A nanobody against a DUF1353 protein

The starting design was a 118-residue nanobody that lay against a mostly helical patch of its target, a DUF1353 domain-containing protein from Desulfovibrionaceae. All the structures and binding outcomes here came from computation, and none was measured.

Target: MNLIAPESYLVASQAERAAVVNGCGPGGWRVDLIPDHLCGLDISEACNIHDWQYHEGKDRQAADVTLYLNLCIVVLCHGGPLEPLRLGAALVMYRAVRECGARFFGAQR

Starting design: QVQLVESGGGLVQAGGSLRLSCVVSGSISGINVVGWYRQAPGKQRELVAAITSDGTTFYVDSVKGRFTISKDNAKKTVYLQMNSLKPEDTADYFCNLLDLDSGTPGVWGQGTQVTVSS

Modelled complex:
Amino acid sequence: MNLIAPESYLVASQAERAAVVNGCGPGGWRVDLIPDHLCGLDISEACNIHDWQYHEGKDRQAADVTLYLNLCIVVLCHGGPLEPLRLGAALVMYRAVRECGARFFGAQR
Amino acid sequence: QVQLVESGGGLVQAGGSLRLSCVVSGSISGINVVGWYRQAPGKQRELVAAITSDGTTFYVDSVKGRFTISKDNAKKTVYLQMNSLKPEDTADYFCNLLDLDSGTPGVWGQGTQVTVSS
Repeated sequence: MNLIAPESYLVASQAERAAVVNGCGPGGWRVDLIPDHLCGLDISEACNIHDWQYHEGKDRQAADVTLYLNLCIVVLCHGGPLEPLRLGAALVMYRAVRECGARFFGAQR
Repeated sequence: QVQLVESGGGLVQAGGSLRLSCVVSGSISGINVVGWYRQAPGKQRELVAAITSDGTTFYVDSVKGRFTISKDNAKKTVYLQMNSLKPEDTADYFCNLLDLDSGTPGVWGQGTQVTVSS
């Protein structure tokens, strides 16, 4: 699945990405805001891109919009009868990071 | 009520060009994203390009440098200019509108077929 990502993420080595990203699963320092799945769909790469953008700390609104777009891309490309439910879940996640994400934005403390 | 109508598909030789149009009818306001997607038989639908209401564009790597997404707000139309077409670009092409303010399910067009022959 090809997702939207900043050039800095795309050119980064696997080691550089691994030092920053945590995916969407439980157990990371972002676990309270981003669940590990979207009604059964794997959203790990969308979450990795968002983690990267939050670490860079350049533009939180752009990072959150990118997450929402990537979640919608995953859902729309999958299709199926759960598509409306999954789009709704994507919006809920977007709103959660918009309202609660500021404390996680920027370099890790 | 928003509706999308795609046009501009057809049969073209490899290396050729086509311009797809997605005409948006109805009232749209606020932040939105129009995306072009494609689906070949037996394959999963994939993103091709997207443009936000503020004009920011996004492309997948397989089409960068060959495809250009643009819009004409006066005509309520989003275009996908496809150059240097390859047989692997053969697919049904769909536009989708996402309303980022309301979060309602995206609106799809009916699709337009692009066939690239070698």

Numbering runs sequentially along each chain, with no antibody scheme. The nanobody's framework did much of the touching: Y37, Q44, L47 and W108 covered target I73, L76 and C77, and V60 met target N2. Among the binder's loops, V33 of CDR1 and F58 of CDR2 shared target L69, with F58 also reaching target I4. In CDR3, L98 lay on target C72 and L76, and L100 on target Y68. Each trial mutated the running best, initially this design.

In the first trial, predicted binding after F58Y/S102T/G103L was about the same. The tyrosine kept its ring on target I4 and L69, and position 102 stayed peripheral. The new CDR3 leucine reached target L91 and V92, but the binder shifted and lost contacts with target L76 and C77, perhaps cancelling the gain.

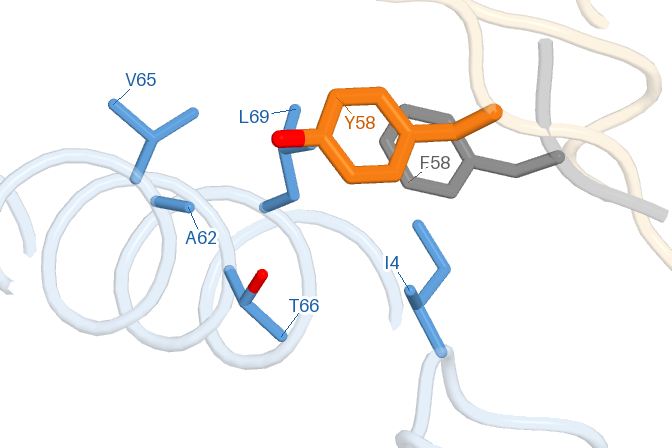
F58Y beside target I4, A62, V65, T66 and L69, with the old side chain gray, the new one orange and target residues blue. Each close-up shows one of several predicted models, with close polar atoms joined by dashes; the description keeps to bonds found in a majority of the models.

The computed effect of L98W/D99F, both in CDR3, was essentially null. Tryptophan covered the same target C72 and L76 as leucine had, and position 99 still only grazed target Y68. The added bulk found no new partners, while binder Q44 let go of target C77.

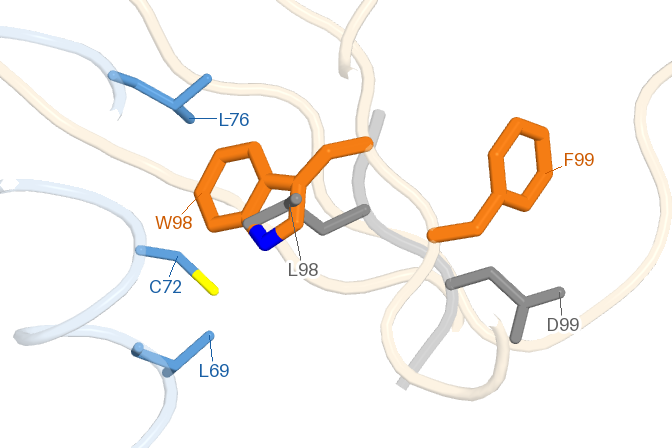
L98W/D99F with target L69, C72 and L76.

L98V/D101N/S102Y made a predicted binder superior to the running best, and took its place. The nanobody settled differently, with the smaller V98 on target Y68 and L91, while N101 and Y102 merely brushed target R95. Binder L47 and A50 gained target L69, and T52 gained target V65, although V33 and Y37 lost contacts and Q44 lost its hydrogen bond. F58 now lay across target I4, A62, V65, T66 and L69. The new seating plausibly helped, but no single mutation could be credited.

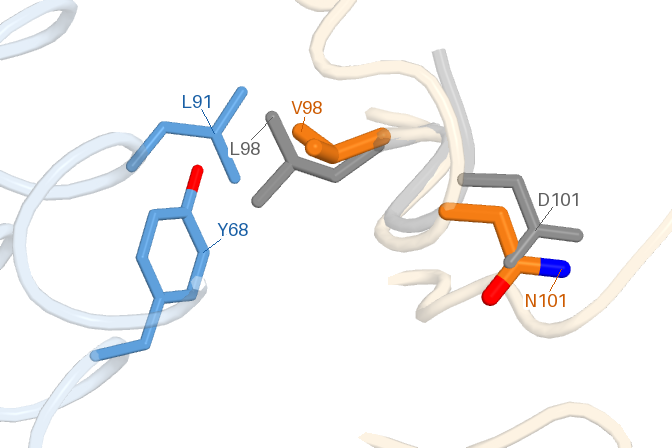
L98V/D101N near target Y68 and L91, with the old binder laid onto the new pose.

Introducing N101E/Y102L/G103E left predicted binding about intact. E101 hydrogen-bonded to target R95 through the backbone, while positions 102 and 103 remained marginal. Glutamates near an arginine might seem attractive, but no salt bridge appeared.

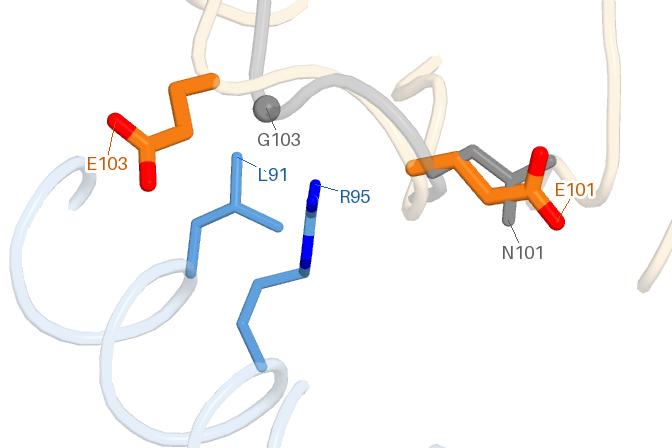
G103E/N101E near target L91 and R95.

V33Y/F58L/L100M gave a looser predicted binder than the running best. Y33 gained target L69 and M100 added target V65, but L58 held only target I4. The binder shifted, trading the contacts of L47 on target L69 and T52 on target V65 for new framework ones. Losing the broad ring at 58 may have outweighed these gains.

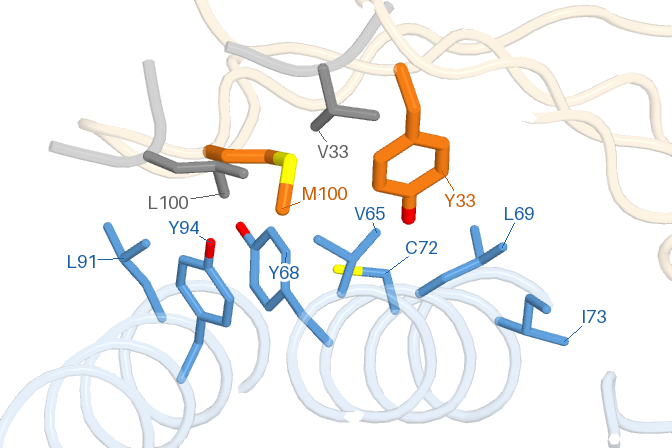
L100M/V33Y among target V65, Y68, L69, L91 and Y94.

Predicted binding after F58V/V98G/G103L was far weaker. No reliable pose emerged, so the new contacts were unknown. Valine could hardly span the patch that F58 had covered, and glycine removed the side chain resting on target Y68 and L91, so either might have contributed.

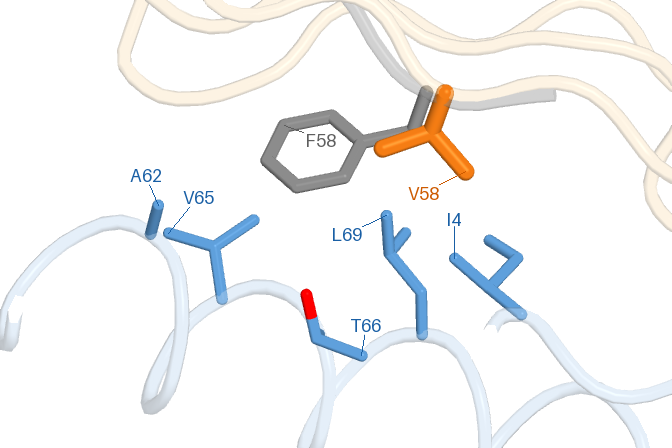
F58V laid onto the earlier pose, with target I4, A62, V65, T66 and L69.

The modelled effect of F58M/L100R/G103R was strongly unfavorable, and the binder could not be placed with confidence. Besides losing its ring at 58, it exchanged the leucine on target Y68 and Y94 for a charged residue. Both new arginines might also have been repelled by target R95.

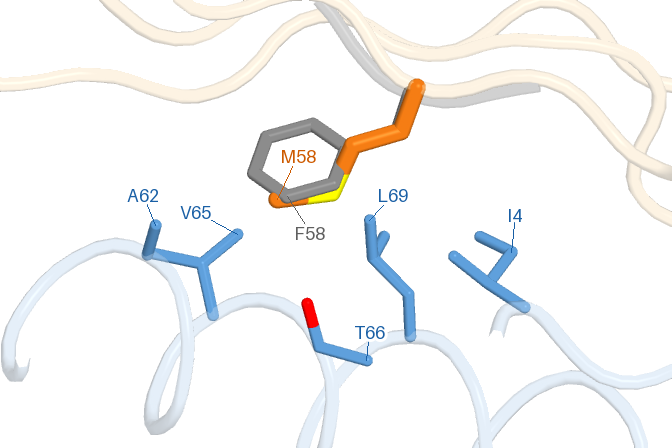
F58M overlaid on the earlier pose, near target I4, A62, V65, T66 and L69.

In predicted binding, F58L/G103L was far inferior to the running best. L103 reached target L91, V92 and R95, though binder V98 lost target L91. L58 again touched only target I4, abandoning the helix from A62 to L69. That repeated loss suggested that leucine was too small to bridge the target's N-terminal loop and this helix.

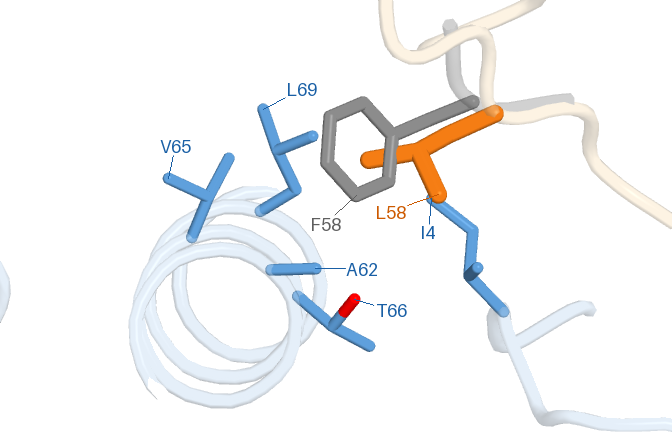
F58L facing target I4, A62, V65, T66 and L69.

Introducing I31V/Y59F/Y102L left computed binding essentially unchanged. Positions 31 in CDR1 and 102 in CDR3 gave up faint contacts with target Q61 and R95, respectively, and position 59 in CDR2 still skimmed target I4. These rim residues apparently had little to lose.

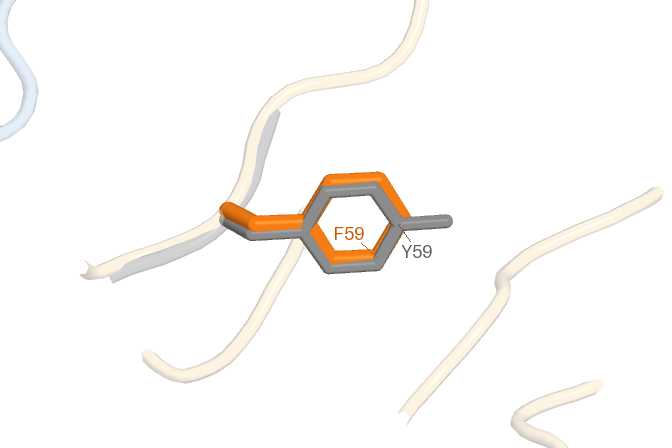
Y59F, with no target residue close enough to be drawn.

T56F/F58Y, both in CDR2, was predicted to make a much looser binder, and it had no dependable pose. T56 had sat just off target A62, where a large ring might not fit. Since F58Y had been tolerated earlier, suspicion fell on T56F, although that earlier design sat differently.

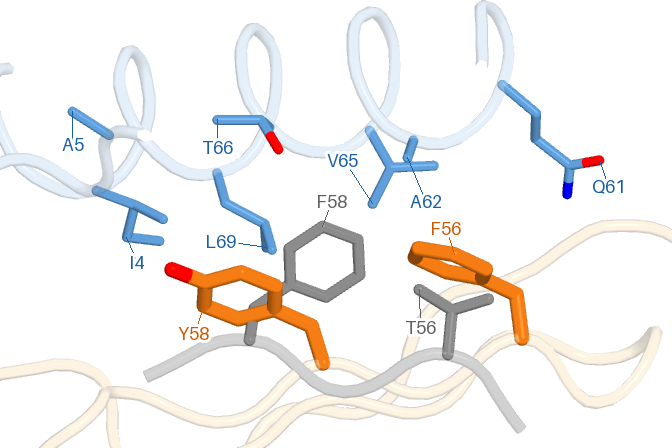
F58Y/T56F around target I4, Q61, A62, V65 and L69.

Binding after A50G/F58L/L100G was computed to be far weaker, with no trustworthy placement. All three mutations cut away nonpolar surface: A50 had touched target L69, F58 the patch around it, and L100 target Y68 and Y94. The glycines could also have loosened the loops.

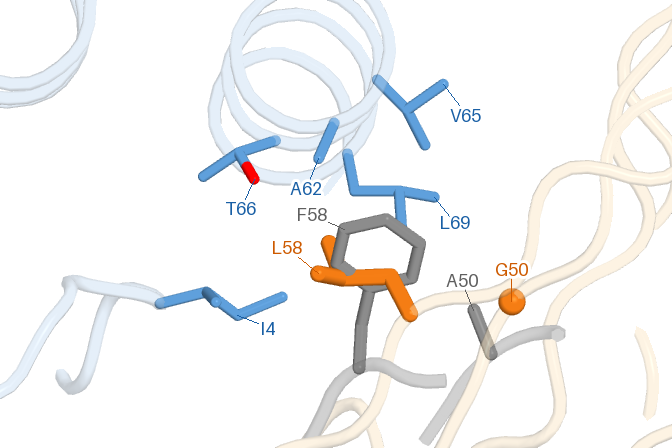
F58L/A50G by target I4, A62, V65, T66 and L69.

The predicted effect of V33K/D54R/Y102R was also strongly unfavorable, and the pose was uncertain. D54 in CDR2 had hydrogen-bonded to target Q61, and arginine reversed its charge. Lysine brought a charge near target Y68 and L69, and R102 brought one near target R95. Any of these could have been costly.

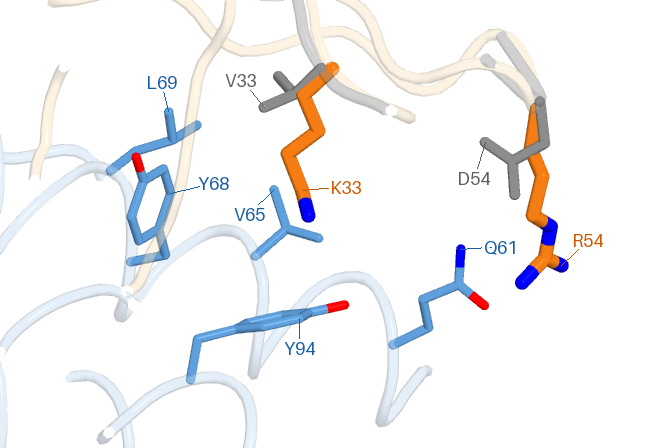
V33K/D54R laid onto the earlier pose, with target Q61, V65, Y68, L69 and Y94.

D54Y/F58W/L100F gave a design whose modelled binding was far inferior to the running best. Y54 kept the hydrogen bond to target Q61 and added packing there. But in a shifted pose, W58 moved to target N2, I4 and I73, and F100 left target Y68 for Y94 and R95. Binder Q44, A50 and V98 lost contacts too. The larger rings seemed to pull the binder off its seat, despite their new partners.

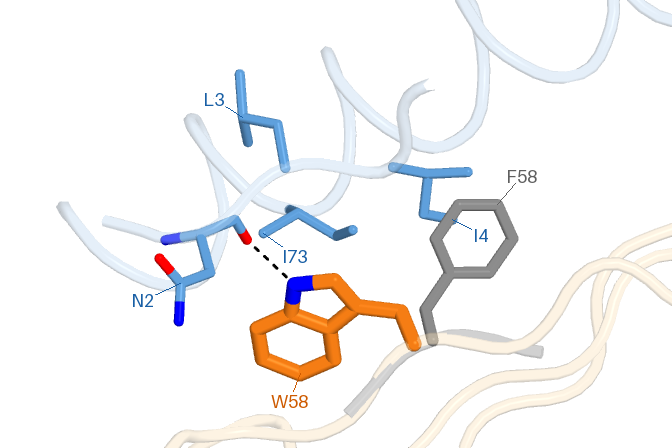
F58W with target N2, L3, I4 and I73, the old binder laid onto the new pose.

Introducing L100I/G103L lowered predicted binding. Isoleucine still met target Y68 and Y94, but L103 only brushed target L87, G88 and L91. The binder moved, and its L47, A50 and T52 lost their hold on target L69 and V65. Isoleucine's branching near the backbone may have altered how CDR3 sat.

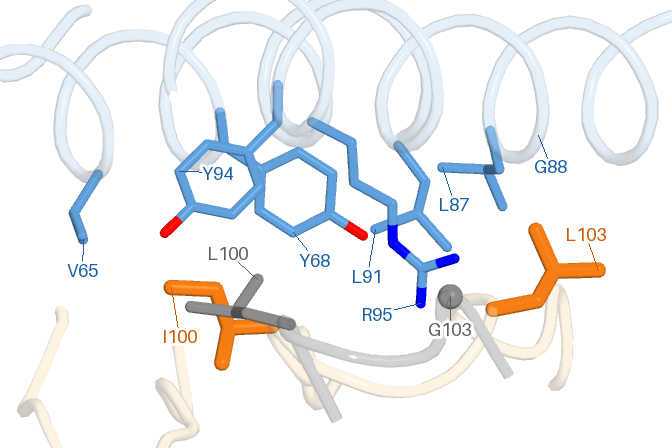
L100I/G103L near target Y68, L87, G88, L91 and Y94.

V98Q/G103L made a tighter predicted binder, which became the running best. Glutamine stayed against target Y68 and added a hydrogen bond to it, something valine's side chain cannot do. It gave up target L91, but L103 now covered both L91 and V92. The mutations looked complementary, one serving a tyrosine and the other a greasy patch, though neither was tested alone.

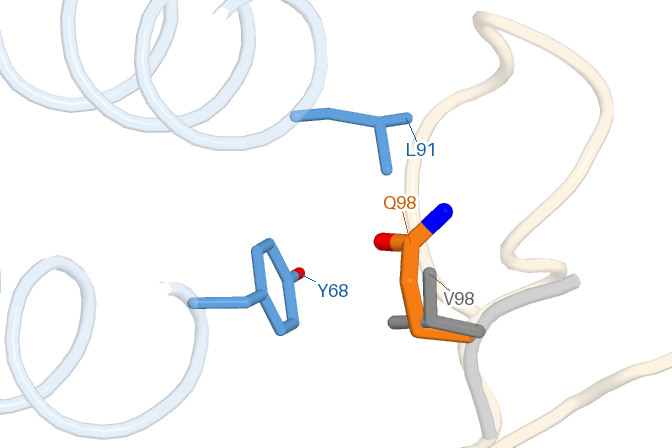
V98Q beside target Y68 and L91.

Computed binding after F58I/L100Y was far weaker, and no convincing pose was found. The ring on target I4, A62, V65 and L69 was gone again, and a bulkier residue replaced the leucine on target Y68 and Y94. The blame could not be divided.

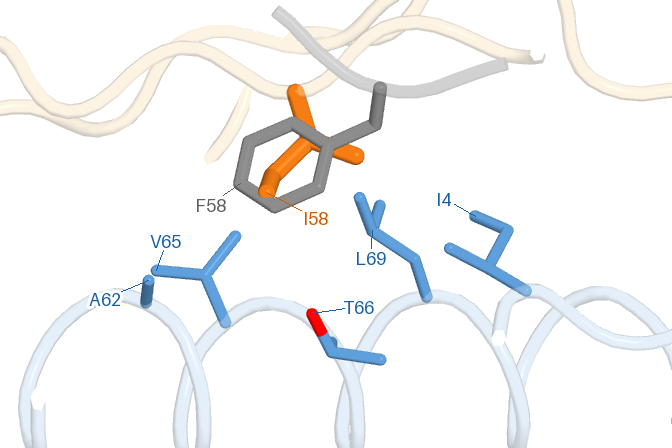
F58I with target I4, A62, V65, T66 and L69.

The predicted effect of V34T/F58Y/Y102T was about null, so the running best stood. Tyrosine reproduced the phenylalanine's contacts, position 34 in CDR1 stayed clear of the target, and position 102 still grazed target L91. New contacts from binder I31 to target Q61, and from binder V60 and S62 to target N2, brought no evident benefit.

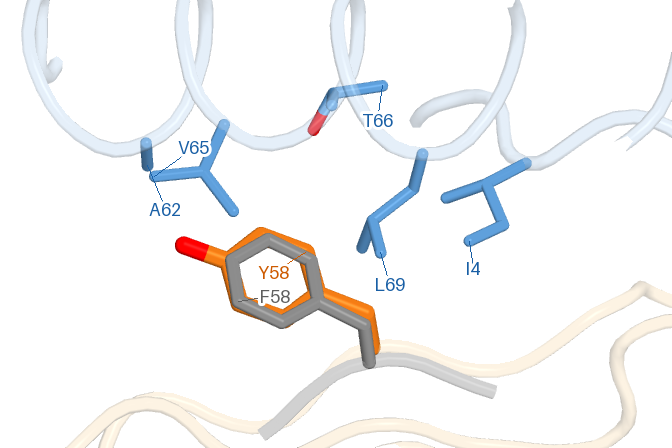
F58Y against target I4, A62, V65, T66 and L69.

The overall best therefore came from L98V/D101N/S102Y followed by V98Q/G103L. It was predicted to bind far better than the start, with a moderately confident interface.

Final design: QVQLVESGGGLVQAGGSLRLSCVVSGSISGINVVGWYRQAPGKQRELVAAITSDGTTFYVDSVKGRFTISKDNAKKTVYLQMNSLKPEDTADYFCNLQDLNYLTPGVWGQGTQVTVSS

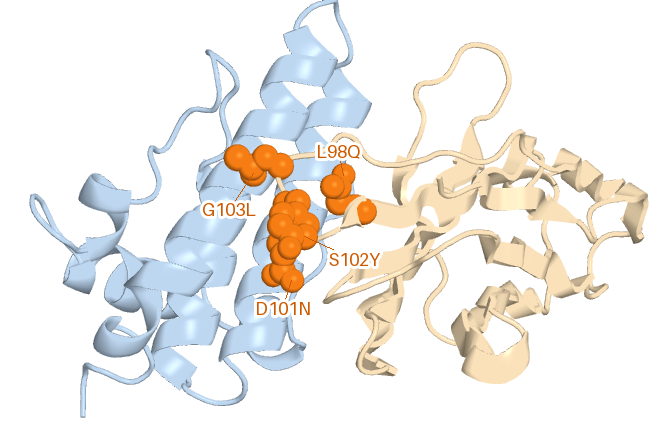
The final complex, target pale blue and binder pale orange, with side chains that differ from the start as orange spheres.

What the predictions favored was broad, mostly nonpolar coverage of the target helix from Q61 to C77 and of the patch around L91. Binder position 58 wanted phenylalanine or tyrosine, spanning target I4, A62, V65 and L69. Position 100 did best as leucine on target Y68 and Y94. Every variant with another residue at either position fared worse, although always alongside other mutations. Glutamine at 98, hydrogen-bonded to target Y68, was favored together with leucine at 103 on target L91 and V92.

Around these, the best design kept binder L47, A50 and T52 on target L69 and V65, binder D54 bonded to target Q61, and framework Y37 and Q44 on target L76 and C77. Rim positions 31, 59, 101 and 102 were more forgiving. The predictions argued against cutting contact residues down to glycine, crowding CDR2 with extra rings, and adding lysine or arginine along this face.